Student: What is the target, and where does the binder sit on it?

Tutor: It is a DUF6431 domain-containing protein from Bacillus mediterraneensis, possibly just one domain of it. The site is mostly helical, with adjoining loops, and mixes hydrophobic and charged side chains.

Student: The target sequence is: MLIIPWREEGQKGHEETAFLQPNLAKTMTRIKYLGRTIREYLRYYQDVPPPCDENCPDCNRKLYKHGRYYRMVITGKKARRIPIYRWYCSACGKTFSLLPDFLFRYQIHSGQLLQRAWLLRYVKGRSYSFIQTYFSQNVLGGVSYKTVKRWDRLWKGPLKSLVQFLLSSTVEIKPFAFEFQKIKHLTVEQLLLFLLPLAWEISHPTTPYPSCGYFQWINQLREKI

The starting binder, a nanobody, is: EVQLVESGGGLVQAGGSLRLSCAASGSTDFIGVWGWYRQAPGKQRVVVASIYIFGITFYSNSVKGRFTISRDNAKNTVYLQMNSLKPEDTAVYYCWLLDFTGNNYWGQGTQVTVSS

How should I read the results?

Tutor: Every structure and every effect on binding here is computed, judged from a model of the interface rather than measured. Each mutant is compared with the template, the best design so far. Numbering runs sequentially along each chain, not by an antibody scheme.

Student: What does F54P in the binder's CDR2 do?

Tutor: It ranks far worse. Phe54 lies against the target's Leu186, Gln190 and Leu193, whereas the proline mutant cannot be placed reliably. Proline removes the aromatic ring and constrains the backbone, and either could matter.

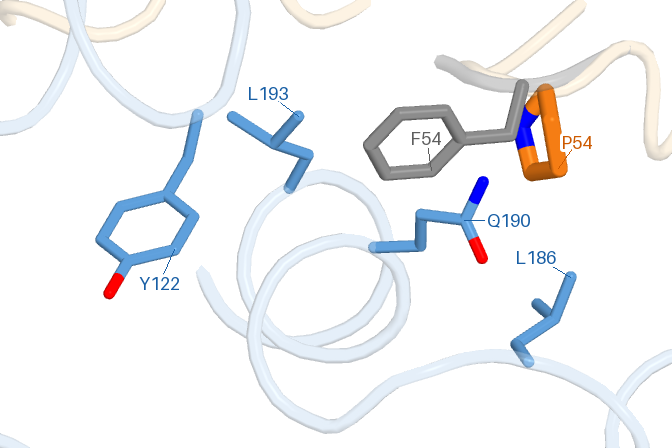
F54P near the target's Leu186, Gln190 and Leu193, with the old side chain gray, the new one orange and target residues blue. In every panel, a dashed line is a polar contact in that particular model; a bond that most other predictions lack is treated as absent in the text.

Student: And G102S, in CDR3?

Tutor: Predicted binding is essentially unchanged, so the template stays. Gly102 only grazes the target's Tyr209, Pro210 and Gly213, and serine just brushes Tyr209. Elsewhere, binder Asp29 gains a backbone hydrogen bond to target Lys124, while binder Phe100 loses one to Tyr214. A small side chain seems tolerated here.

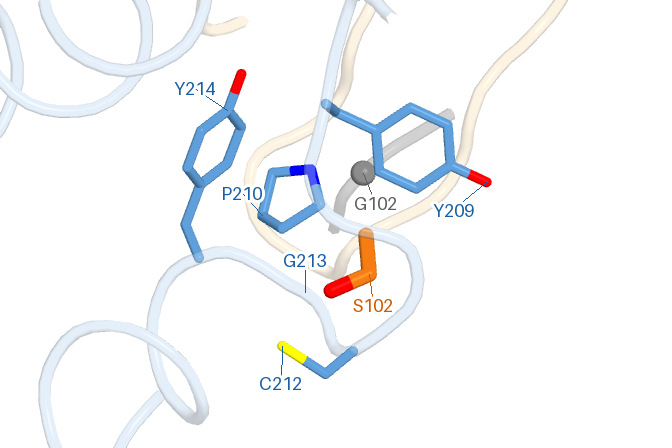
G102S beside the target's Tyr209, Pro210 and Gly213.

Student: What about Y52S in CDR2?

Tutor: That is a large predicted loss. Tyr52 rests on the target's Phe194, Pro197 and Leu198 and hydrogen-bonds to Glu201. With serine, no dependable binding arrangement emerges. It keeps a hydroxyl, but is probably too short to cover that hydrophobic patch or reach the glutamate.

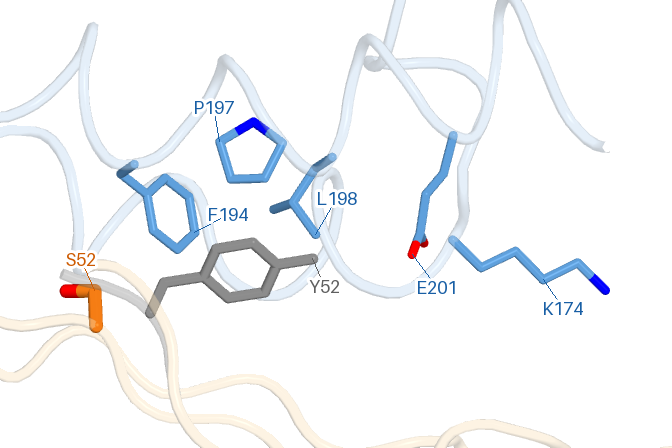
Y52S with the target's Phe194, Pro197, Leu198 and Glu201.

Student: How does F54L fare?

Tutor: Predicted binding is much weaker. The phenylalanine's contacts with target Leu186, Gln190 and Leu193 give way to an uncertain placement. Since leucine is hydrophobic too, I infer that this spot needs the size or flat face of an aromatic ring.

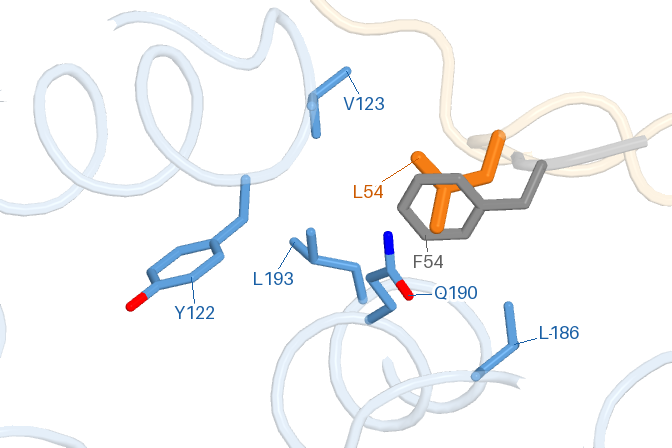
F54L with the target's Leu186, Gln190 and Leu193.

Student: And I56D, further along CDR2?

Tutor: This mutant ranks far worse. Ile56 nestles against the target's Ile183 and Phe194, and the aspartate version has no trustworthy fit. Putting a charge against those nonpolar groups would probably cost it water without supplying a good partner.

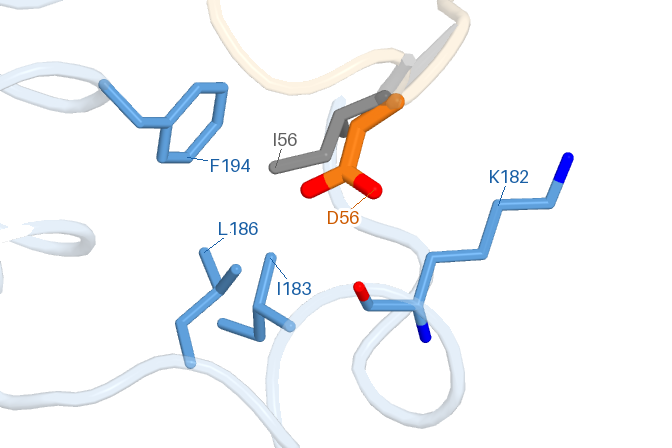
I56D, laid onto the template's pose, near the target's Lys182, Ile183 and Phe194.

Student: What happens with F30S in CDR1?

Tutor: Predicted binding is reduced. Phe30 covers the target's Leu119, Leu120, Val123 and Lys124, while the serine mutant's position is left in doubt. A small polar residue may be a poor match for this largely hydrophobic stretch of helix.

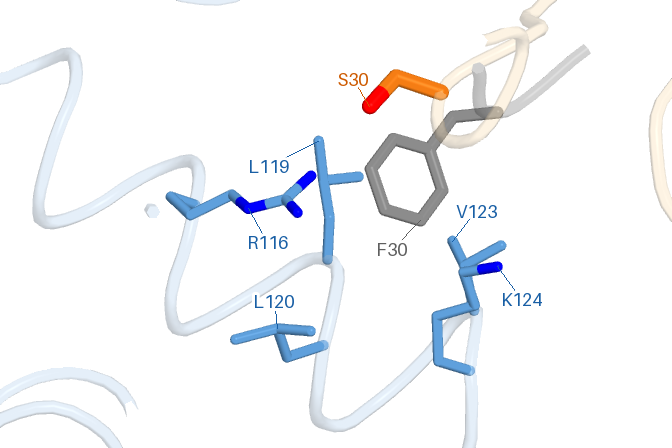
F30S facing the target's Leu119, Leu120, Val123 and Lys124.

Student: What does Y52L give?

Tutor: A predicted loss, though milder than with serine. Again the complex is too uncertain to show new contacts. Leucine could retain some of tyrosine's hydrophobic cover of target Phe194, Pro197 and Leu198, but its side chain cannot hydrogen-bond to Glu201.

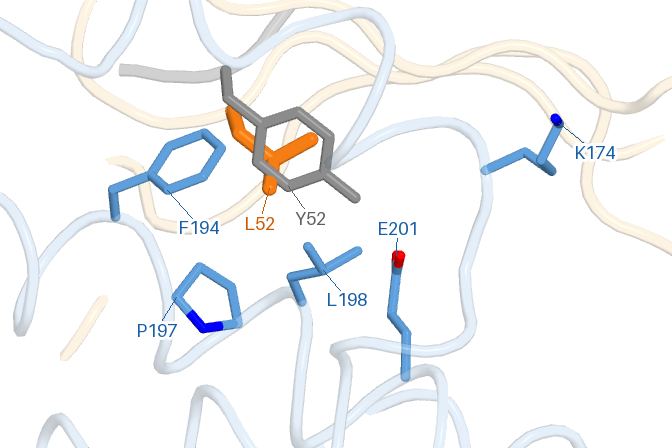
Y52L near the target's Phe194, Pro197, Leu198 and Glu201.

Student: And Y52D?

Tutor: It ranks far worse, with no credible placement. Aspartate removes the ring from the hydrophobic patch and would bring a negative charge toward target Glu201, tyrosine's hydrogen-bond partner. Both plausibly count against it.

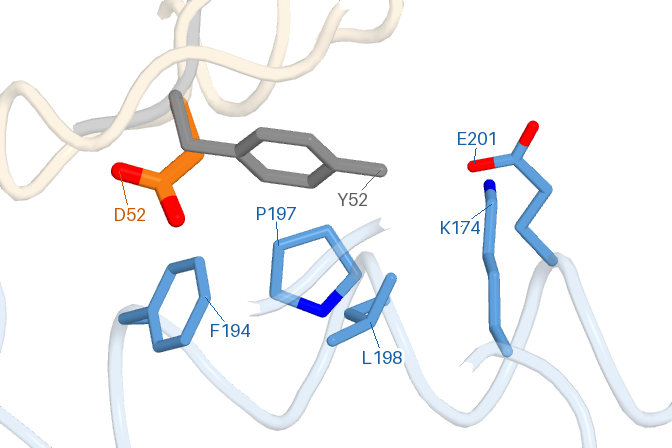
Y52D, laid onto the template's pose, near the target's Phe194, Pro197, Leu198 and Glu201.

Student: What about F100Y in CDR3?

Tutor: Predicted binding is stronger, and this mutant becomes the template. Like phenylalanine, Tyr100 sits against the target's Leu119, Leu193 and Tyr214 and shares a backbone hydrogen bond with Tyr214. Its hydroxyl adds a hydrogen bond to the backbone of Leu193, although binder Phe58 loses touch with target Phe194. Keeping the ring while adding a polar anchor may explain the gain.

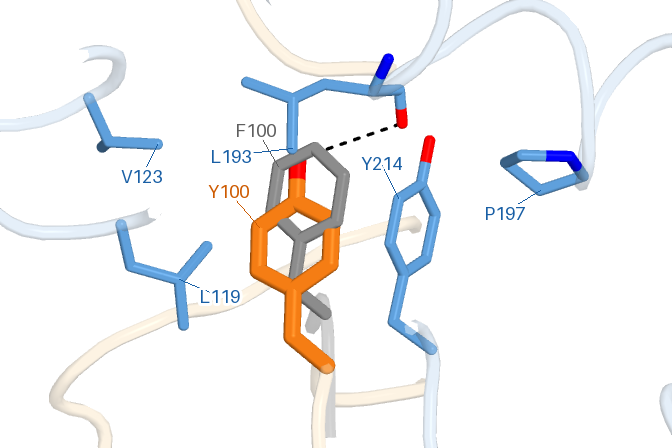
F100Y among the target's Leu119, Leu193 and Tyr214.

Student: On that template, how does Y52K do?

Tutor: Predicted binding is greatly reduced. Lysine touches target Phe194 but loses tyrosine's contacts with Pro197, Leu198 and Glu201, and binder Asp29 switches its salt bridge from Arg116 to Lys124. Despite the opposite charges, lysine does not pair with Glu201. A flexible chain apparently cannot stand in for the broad ring.

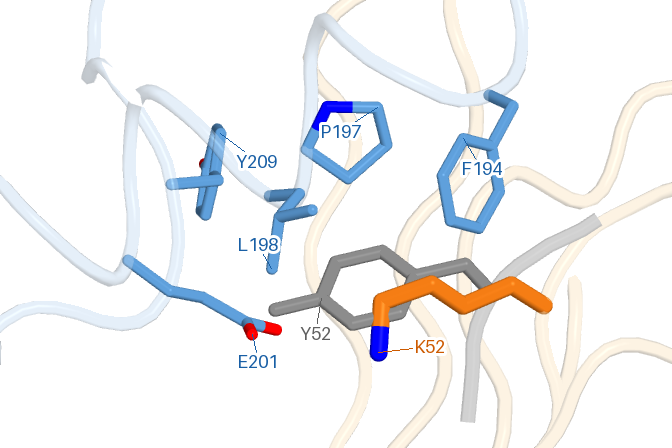
Y52K with the target's Phe194, Pro197, Leu198 and Glu201.

Student: And G102W?

Tutor: It ranks worse. In this template Gly102 skims the target's Pro210, Ser211 and Gly213. Tryptophan presses against Trp200, Tyr209, Gly213, Tyr214 and Trp217, and binder Leu98 also reaches Trp200. These added contacts do not explain the loss. Since serine is tolerated, the bulk may strain the loop's fit.

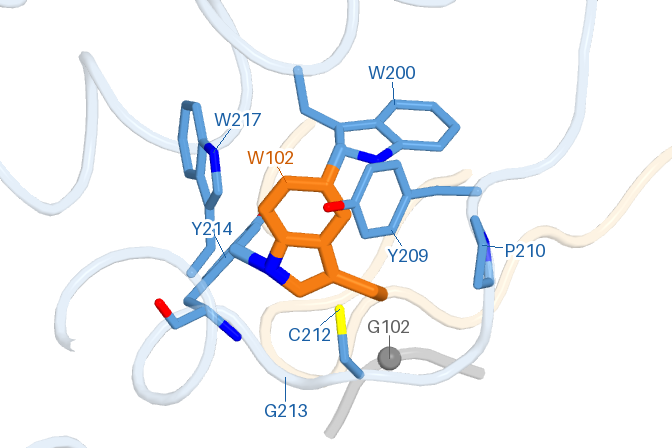
G102W among the target's Trp200, Tyr209, Gly213, Tyr214 and Trp217.

Student: What does T101D, also in CDR3, do?

Tutor: It is a predicted gain, and joins F100Y in the template. Asp101 keeps threonine's backbone hydrogen bond with target Gly213 and adds a hydrogen bond to Gln115. A carboxylate is a good acceptor for a glutamine amide, which likely helps. Elsewhere, the binder's framework residue Gln44 meets target Thr206, and the backbone of binder Gly55 hydrogen-bonds to Lys182, so a small overall shift may contribute too.

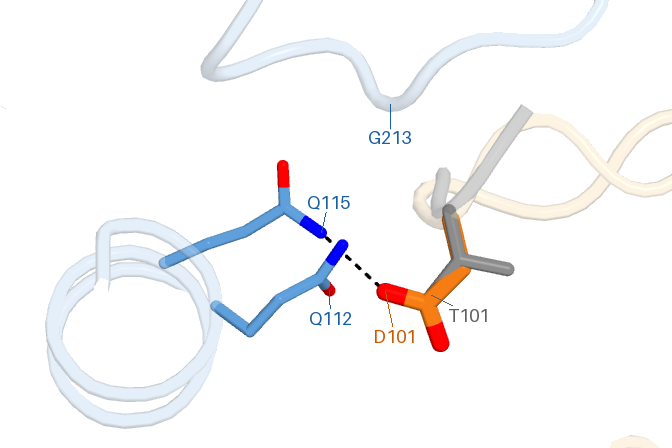
T101D near the target's Gln115 and Gly213.

Student: How about F30L?

Tutor: It ranks about level, and the template keeps phenylalanine. Phe30 now contacts the target's Arg116, Leu119, Val123 and Lys124, whereas leucine only brushes Leu119. Binder Asp29 moves against Lys124 and forms a salt bridge, which may compensate. So the ring appears dispensable, although the contacts do not settle why leucine is tolerated and serine is not.

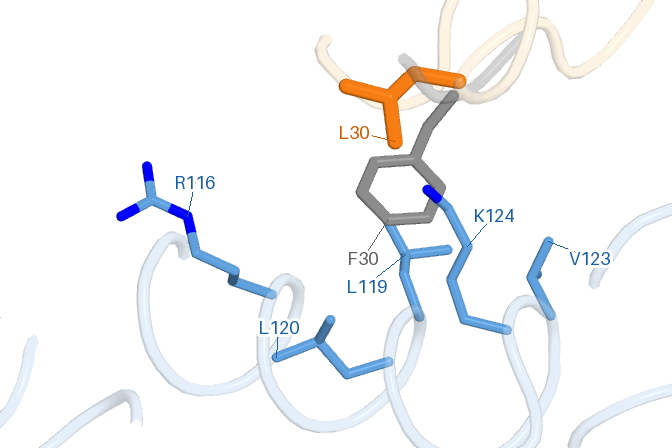
F30L facing the target's Arg116, Leu119, Val123 and Lys124.

Student: And F54Y?

Tutor: Predicted binding is about the same, so this change is not kept. Tyrosine holds on to target Leu186 and Gln190, trades Leu193 for Phe194 and hydrogen-bonds to the backbone of Tyr122. Binder Ile53 gains contact with Phe194 and Tyr100 with Val123, while Ile56 loses Ile183. Set beside proline and leucine, this suggests that the ring matters and the hydroxyl brings no net benefit.

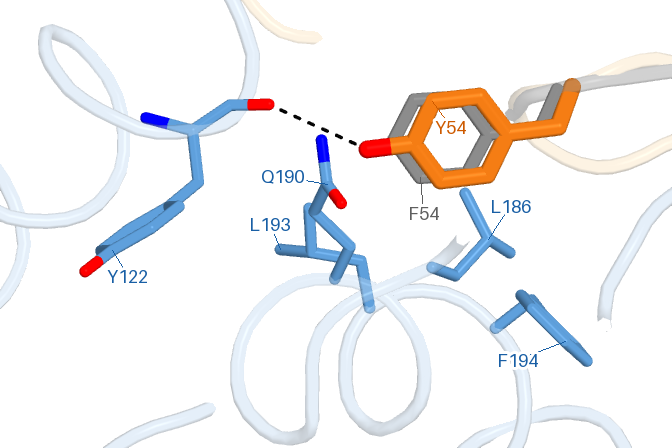
F54Y with the target's Tyr122, Leu186, Gln190, Leu193 and Phe194.

Student: Which design is best overall?

Tutor: The one carrying F100Y and T101D. It ranks far better than the start, with moderate confidence in its predicted interface. In this model Tyr100 has a backbone hydrogen bond to target Gln115, and the bond to Leu193 no longer appears, so that explanation remains tentative.

Its sequence is: EVQLVESGGGLVQAGGSLRLSCAASGSTDFIGVWGWYRQAPGKQRVVVASIYIFGITFYSNSVKGRFTISRDNAKNTVYLQMNSLKPEDTAVYYCWLLDYDGNNYWGQGTQVTVSS

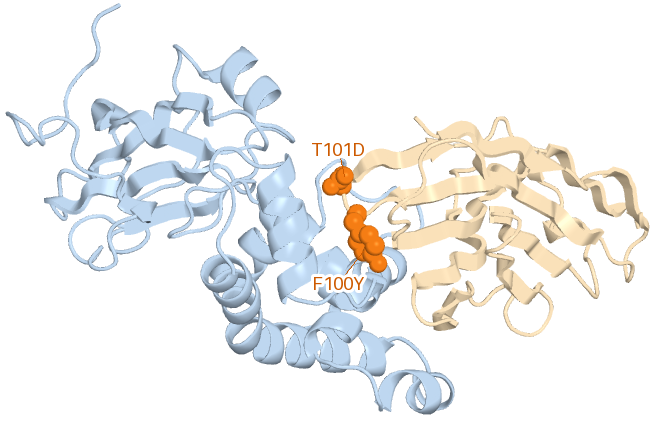
The final complex, with the target pale blue, the binder pale orange and the changed side chains at 100 and 101 as orange spheres.

Student: So what does this target want from a binder?

Tutor: The predictions favor a CDR2 that covers its hydrophobic surface. That means tyrosine at binder position 52, spanning target Phe194, Pro197 and Leu198 while reaching Glu201, and an aromatic ring at 54 against Leu186 and Gln190. At 56, beside Ile183 and Phe194, they favor isoleucine over aspartate, the only alternative tried.

In CDR3 they favor tyrosine at 100, among target Leu119, Leu193 and Tyr214, aspartate at 101 to partner Gln115, and a small residue at 102. In CDR1, either phenylalanine or leucine suits position 30.

They argue against small, aliphatic or charged replacements at 52, proline or leucine at 54, a negative charge at 56 and serine at 30. They also disfavor tryptophan at 102, where touching more of the target still gives weaker predicted binding.